# Designing a minibinder against a bacterial HNH nuclease domain

The target was a bacterial protein containing an HNH nuclease domain, and the binder was a helical miniprotein of 66 residues.

Target sequence: MSASKRRRVLDIIATDNTFERTDFRGREVWLGKCLHCNAHLMVDLNGDPISRATIEHIIPRTHGGTDALENLGLACARCNQGKGSRHDPRYNKDARAQELVARLQARRRERWRIPEAPDSED

Starting binder: QEISDEELEAEFREVFFRAMNAIQNGAPEADALLRKARRFADRYPQFRKHFRYLRNKARRARRERQ

Backbone model:
Amino acid sequence: MSASKRRRVLDIIATDNTFERTDFRGREVWLGKCLHCNAHLMVDLNGDPISRATIEHIIPRTHGGTDALENLGLACARCNQGKGSRHDPRYNKDARAQELVARLQARRRERWRIPEAPDSED
Amino acid sequence: QEISDEELEAEFREVFFRAMNAIQNGAPEADALLRKARRFADRYPQFRKHFRYLRNKARRARRERQ
Repeated sequence: MSASKRRRVLDIIATDNTFERTDFRGREVWLGKCLHCNAHLMVDLNGDPISRATIEHIIPRTHGGTDALENLGLACARCNQGKGSRHDPRYNKDARAQELVARLQARRRERWRIPEAPDSED
Repeated sequence: QEISDEELEAEFREVFFRAMNAIQNGAPEADALLRKARRFADRYPQFRKHFRYLRNKARRARRERQ
């Protein structure tokens, strides 16, 4: 995974209050929750997923979603595989899709935190 | 008169949220929000590193647009 992608994963973690440092088999990891289903996600301190976690765009880029942290979370592999209809060109007009987006936006906002240990370029 | 630490953090959390998203979206209010975050950090030292985090993100976003 590229360095910029790892940095983005770490920025998501830093601003998501479900992620805490914890010990797993003798090493420190980030343990937190999938944005969709709350299943536990595990990421190493360098930003590489240990459990198949992926970057989730709440509004897909194909439907105008940005790369801003308010539009990003981490999702487990199961939830990522189950969202195929989000690529449909008519996605933004579907009431069910709009309700899902609103729910995920609210959850991302609820999880939002000031980075607990901000260290980027200083 | 006392402002609780919880109330102060809640206020700064909102400023941080708005500033970060404006920076990353390239929104015109990004500079004003960054200045507001700076004023918090100048008055309340516990937010100084969070302001530096925002500033660094703003500098990175500018470089990546070039």

The site combined helical surfaces around the target's Arg7, Asp11 and Leu69 with a loop near its C terminus, where Trp112, Ile114 and Pro115 offered nonpolar surface. The starting binder faced it with helices 1 and 3. All structures and outcomes here are model predictions, untested by experiment. Each step was made from the best design so far and compared with it.

## Step 1: Q24R

Q24R, in helix 1, was predicted to improve binding and was kept. The binder's Gln24 had rested against the target's Ala68 and Leu69, hydrogen-bonding to the Leu69 backbone, whereas Arg24 only grazed Ala68. The pose shifted, however. Helix 1 lost contacts with the target's Arg109 and Trp112, while the binder's Lys49 gained a backbone hydrogen bond to Ala117 and a salt bridge to Asp119. The benefit may have come from this repositioning.

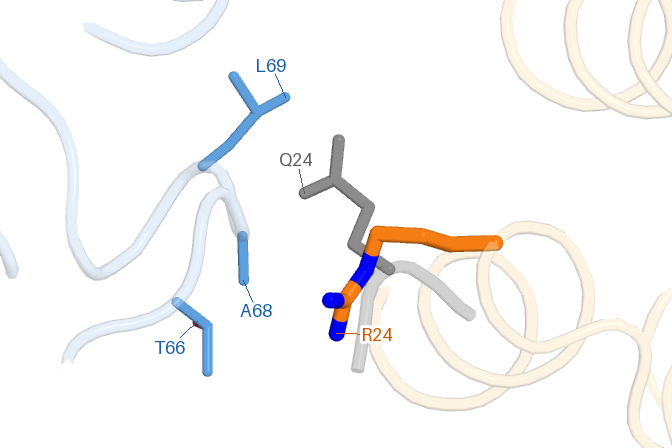
Q24R near the target's Thr66, Ala68 and Leu69, with the old side chain gray, the new one orange and target residues blue. In every panel, a dashed line is a polar contact in that particular model; a bond that most other predictions lack is treated as absent in the text.

## Step 2: N21D

With N21D, also in helix 1, predicted binding was much stronger, and the mutation was carried forward. The binder's Asn21 had been only brushing the target's Glu70. Asp21 settled against Ala68 and hydrogen-bonded to the Leu69 backbone, and the binder's Arg24 now reached the target's Asp11. A carboxylate is a good acceptor for a backbone NH, which may explain the gain.

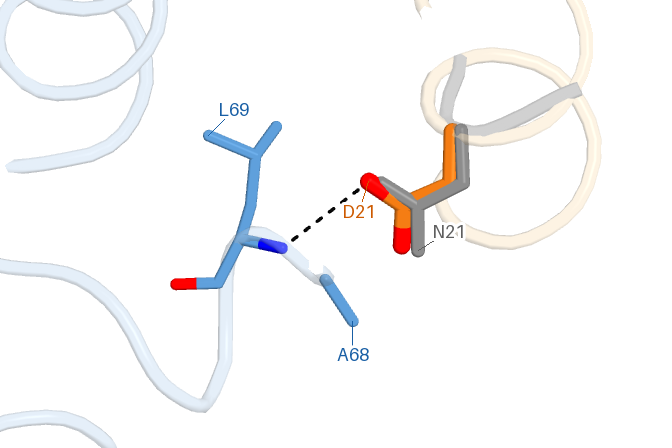
N21D by the target's Ala68 and Leu69, with the old binder overlaid on the new pose.

## Step 3: R52K

R52K, in helix 3, was predicted to be harmless but no help, so arginine stayed. The binder's Arg52 had skimmed the target's Ala117, and lysine, also long and positive, only skimmed Ala117 and Glu121.

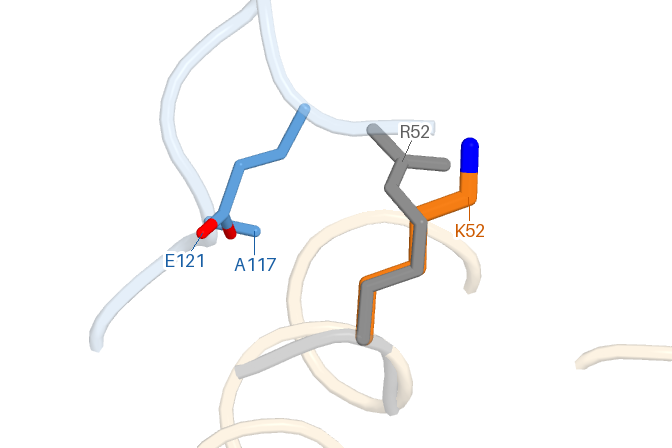
R52K beside the target's Ala117 and Glu121.

## Step 4: E9R+N25F+F40Y

E9R+N25F+F40Y outperformed the best design so far in silico, and all three mutations were kept. In helix 1, the binder's Asn25 had lacked a steady partner, while Phe25 laid its ring against the target's Asp67 and Ala68. Positions 9 (helix 1) and 40 (helix 2) had no lasting target contact before or after. The added packing is a plausible cause, but no mutation was tried alone.

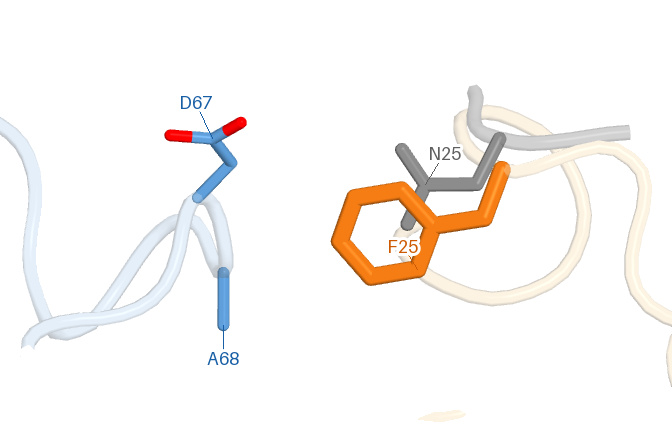
N25F next to the target's Asp67 and Ala68.

## Step 5: K49Y

K49Y, in helix 3, was predicted to bind far worse and was discarded. The binder's Tyr49 lay against the target's Ala117, Pro118 and Glu121, but gave up lysine's salt bridge to Asp119 and backbone hydrogen bond to Ala117. The neighboring His50 also lost its bond to the target's Ile114 backbone. This acidic loop seemed to prefer a flexible, positive side chain.

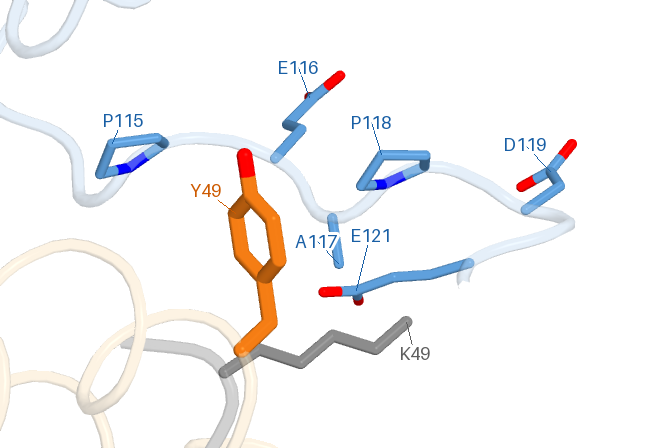
K49Y along the target's loop from Pro115 to Glu121.

## Step 6: K49H

K49H was predicted to destabilize the complex, and lysine was retained. The binder's His49 preserved the backbone bond to the target's Ala117, but offered Asp119 a hydrogen bond in place of a salt bridge. His50 again lost its bond to Ile114. Histidine is mostly neutral, so both replacements suggested that charge mattered here, with the preserved bonding perhaps softening this loss.

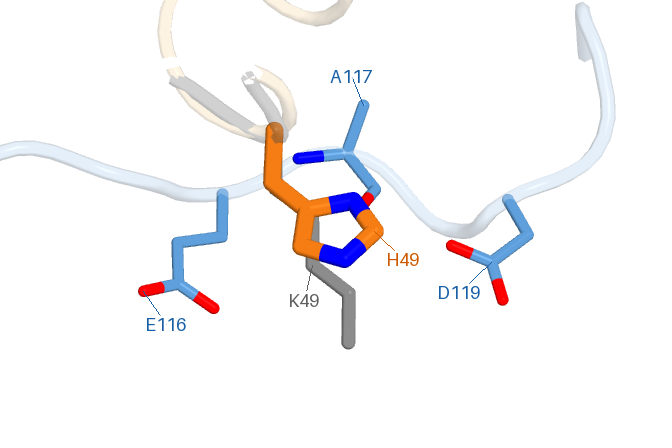
K49H with the target's Glu116, Ala117 and Asp119.

## Step 7: R52D

R52D left predicted binding about the same and was not adopted. In the best design so far, the binder's Arg52 lay against the target's Ala117 and hydrogen-bonded to the Pro118 backbone. Asp52 lost both contacts and sat near the like-charged Asp122, though the binder's Arg60 gained a salt bridge to the target's Glu121. Even charge reversal appeared tolerable.

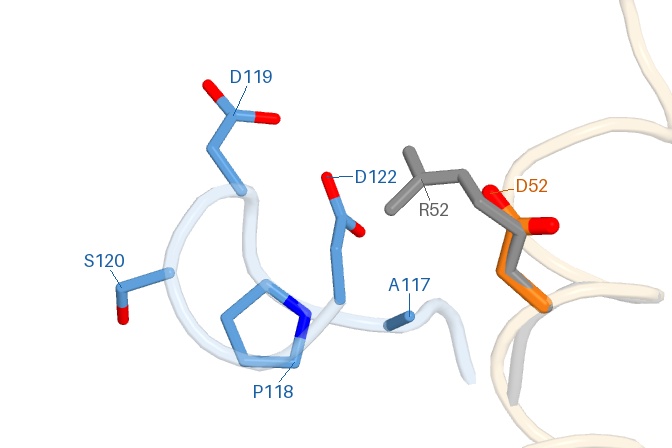
R52D near the target's Ala117, Pro118, Asp119 and Asp122.

## Step 8: F12I+R24A+F25H

F12I+R24A+F25H, all in helix 1, underperformed badly in silico and was dropped. The variant could not be placed reliably on the target. In the best design so far, the binder's Arg24 formed a salt bridge with Asp11 and a hydrogen bond to the Asp67 backbone, neither possible for an alanine side chain. Phe12 had covered Ile114, and Phe25 had covered Asp67 and Ala68. Any of these changes could have contributed.

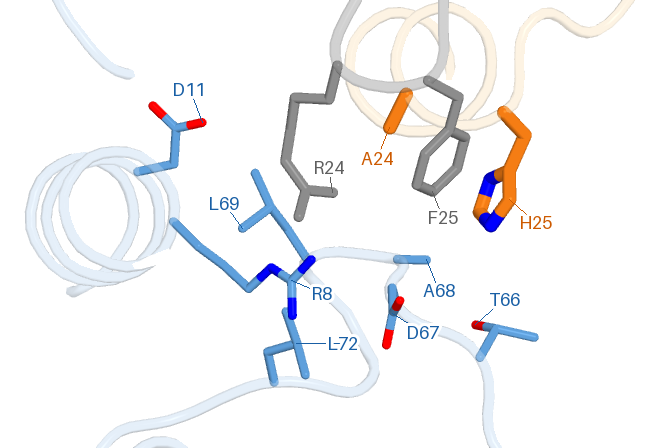
R24A and F25H among the target's Arg8, Asp11, Asp67, Ala68 and Leu69.

## Step 9: E64Q

E64Q, at the end of helix 3, was predicted to be neutral, so glutamate remained. The binder's Glu64 had formed a salt bridge with the target's Arg7, and the uncharged Gln64 still leaned on that residue. The charge pair apparently added little.

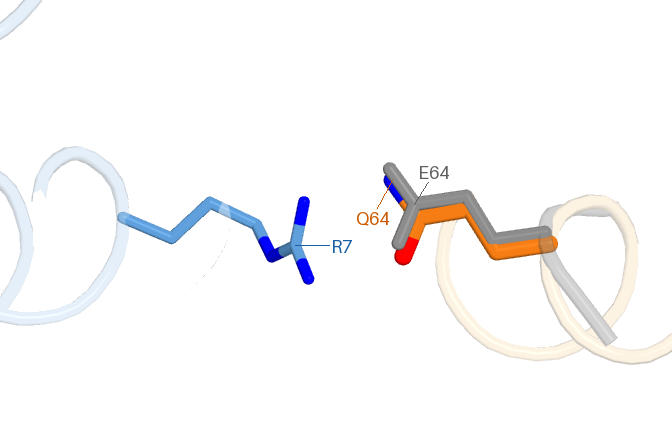
E64Q beside the target's Arg7.

## Step 10: R52H

R52H performed about as well in silico as the best design so far, which stayed in place. The binder's His52 traded arginine's contacts with the target's Ala117 and Pro118 for packing against Asp122. With lysine, aspartate and histidine all tolerated, this position seemed to carry little of the interface.

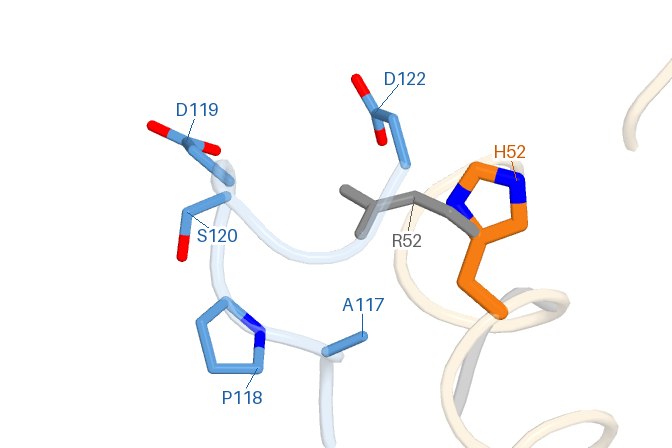
R52H near the target's Ala117, Pro118 and Asp122.

## Step 11: F16M+D21Y+E64D

F16M+D21Y+E64D was predicted to be very harmful and was set aside. No dependable binding pose emerged. The mutations replaced the binder's Phe16 ring, which had rested on the target's Ile114 and Pro115, swapped the small Asp21 for a bulky aromatic, and shortened the side chain paired with Arg7. Step 9 made position 64 the least likely cause, but the effects could not be separated.

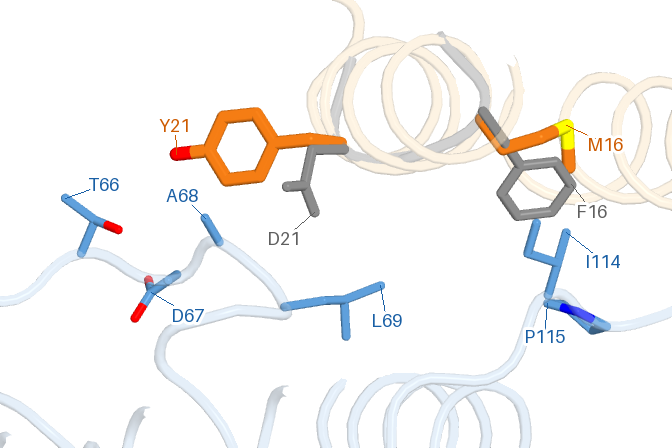
D21Y and F16M near the target's Ala68, Leu69, Ile114 and Pro115, overlaid on the earlier pose.

## Step 12: F16L+F17V+R24A

For F16L+F17V+R24A, predicted binding was far weaker, and none of these helix 1 mutations was kept. The binder's Leu16 held the target's Pro115 but lost Ile114, and Val17 held Trp112 but lost Thr15 and Ile114. Ala24 touched Arg8 and lacked arginine's bonds to Asp11 and Asp67. The smaller side chains probably left the interface underfilled, despite new salt bridges from the binder's Asp21 to Arg8 and Lys49 to Glu116.

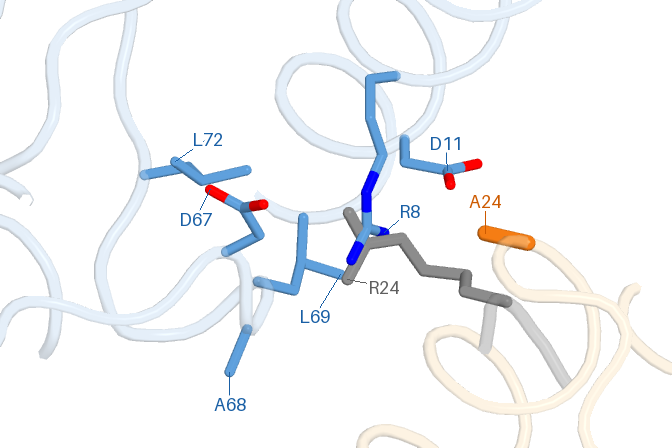
R24A among the target's Arg8, Asp11, Asp67 and Leu69.

## Step 13: F16D+F17W+R52L

F16D+F17W+R52L was predicted to bind worse and was not carried forward. The binder's Asp16 lost the target's Pro115 and put a charge against the nonpolar Ile114, which is usually costly. Trp17 kept Trp112 but exchanged Thr15 and Ile114 for Glu70, while Leu52 only grazed Ala117. Given the tolerance of position 52, the helix 1 mutations were the likelier causes.

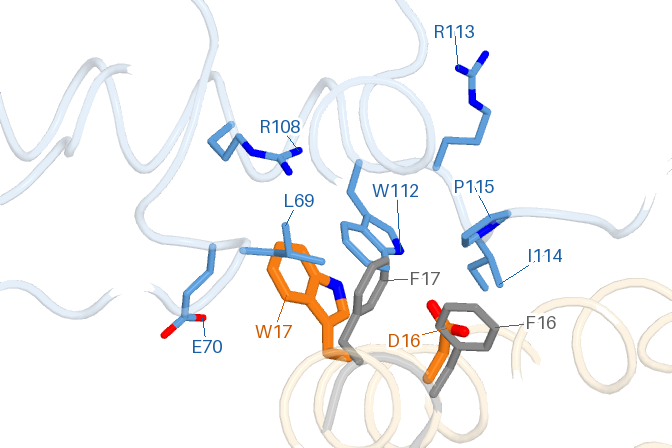
F17W and F16D near the target's Glu70, Trp112, Ile114 and Pro115.

## Step 14: D21F+R24V+N56Y

D21F+R24V+N56Y was predicted to destabilize the complex severely and was discarded. Its placement was too uncertain to assign contacts. Nonpolar side chains at binder positions 21 and 24 could not reproduce the bonds to the target's Leu69, Asp11 and Asp67, a plausible reason for the loss. Asn56, in helix 3, had only brushed Ala117, and the effect of tyrosine there remained unknown.

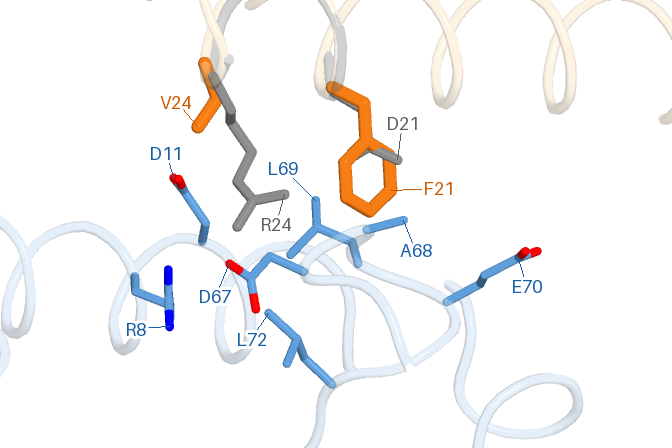
R24V and D21F near the target's Asp11, Asp67, Ala68 and Leu69, overlaid on the earlier pose.

## Step 15: D21L

D21L was predicted to bind far worse, so aspartate stayed. This single mutation was enough to leave the binder without a reliable pose. Leucine branches like aspartate, but its side chain cannot hydrogen-bond to the target's Leu69 backbone. Losing that polar anchor may also have hurt the variants with tyrosine or phenylalanine here.

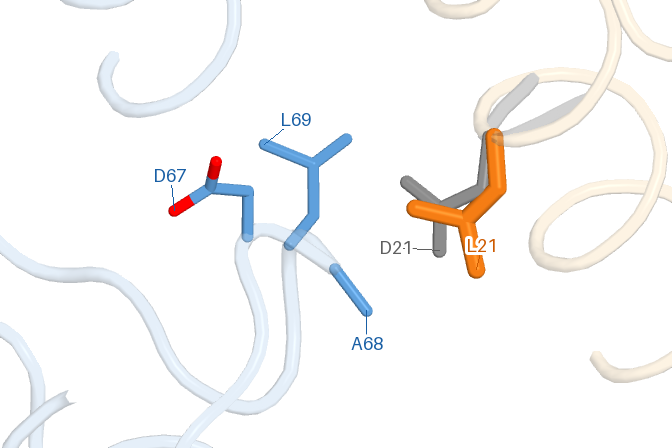
D21L by the target's Asp67, Ala68 and Leu69, overlaid on the earlier pose.

## Step 16: F12N+M20R+F25Y

F12N+M20R+F25Y, all in helix 1, was predicted to be strongly harmful and was dropped. No trustworthy pose was found. The binder's Met20 had nestled among the target's Asp11, Thr15 and Leu69, where arginine may have been hard to accommodate. Asn12 removed the ring that had covered Ile114, and Tyr25 added a hydroxyl to the one on Asp67 and Ala68. Their individual shares were unresolved.

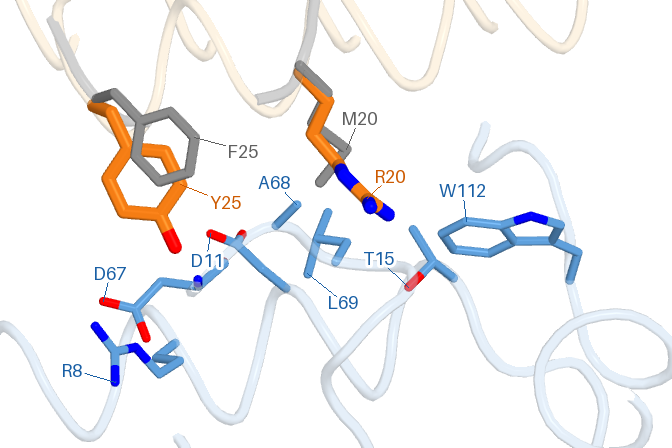
F25Y and M20R near the target's Asp11, Thr15, Asp67, Ala68 and Leu69, overlaid on the earlier pose.

## The final design

The best design overall came from step 4 and carried E9R+N21D+Q24R+N25F+F40Y. It was predicted to bind far better than the starting binder, with a confidently modelled interface.

Final binder: QEISDEELRAEFREVFFRAMDAIRFGAPEADALLRKARRYADRYPQFRKHFRYLRNKARRARRERQ

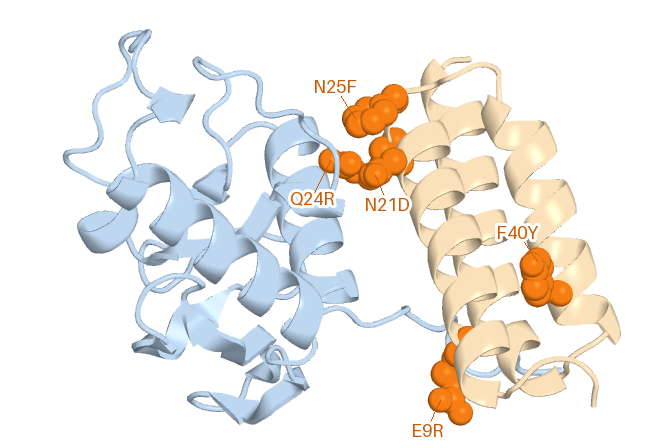
The final complex, with the target pale blue, the binder pale orange and side chains that differ from the start as orange spheres.

## What this target wants from a binder

The predictions most clearly favored aspartate at binder position 21, bonded to the target's Leu69 backbone, and lysine at 49, paired with Asp119. They also favored arginine at 24, which in the final design reached Asp11 and Asp67.

Around these polar anchors, the best design placed large nonpolar side chains: Phe12, Phe16 and Phe17 on the target's Trp112–Pro115 stretch, Met20 by Thr15 and Leu69, and Phe25 on Asp67 and Ala68. Support for these was less direct, since they were only changed in combinations. Position 52 tolerated varied side chains, and 64 did not need its charge.

The predictions argued against nonpolar or aromatic residues at 21, against losing the positive charge at 49 and, more tentatively, against shortening Arg24 or putting smaller or charged side chains into the nonpolar face of helix 1.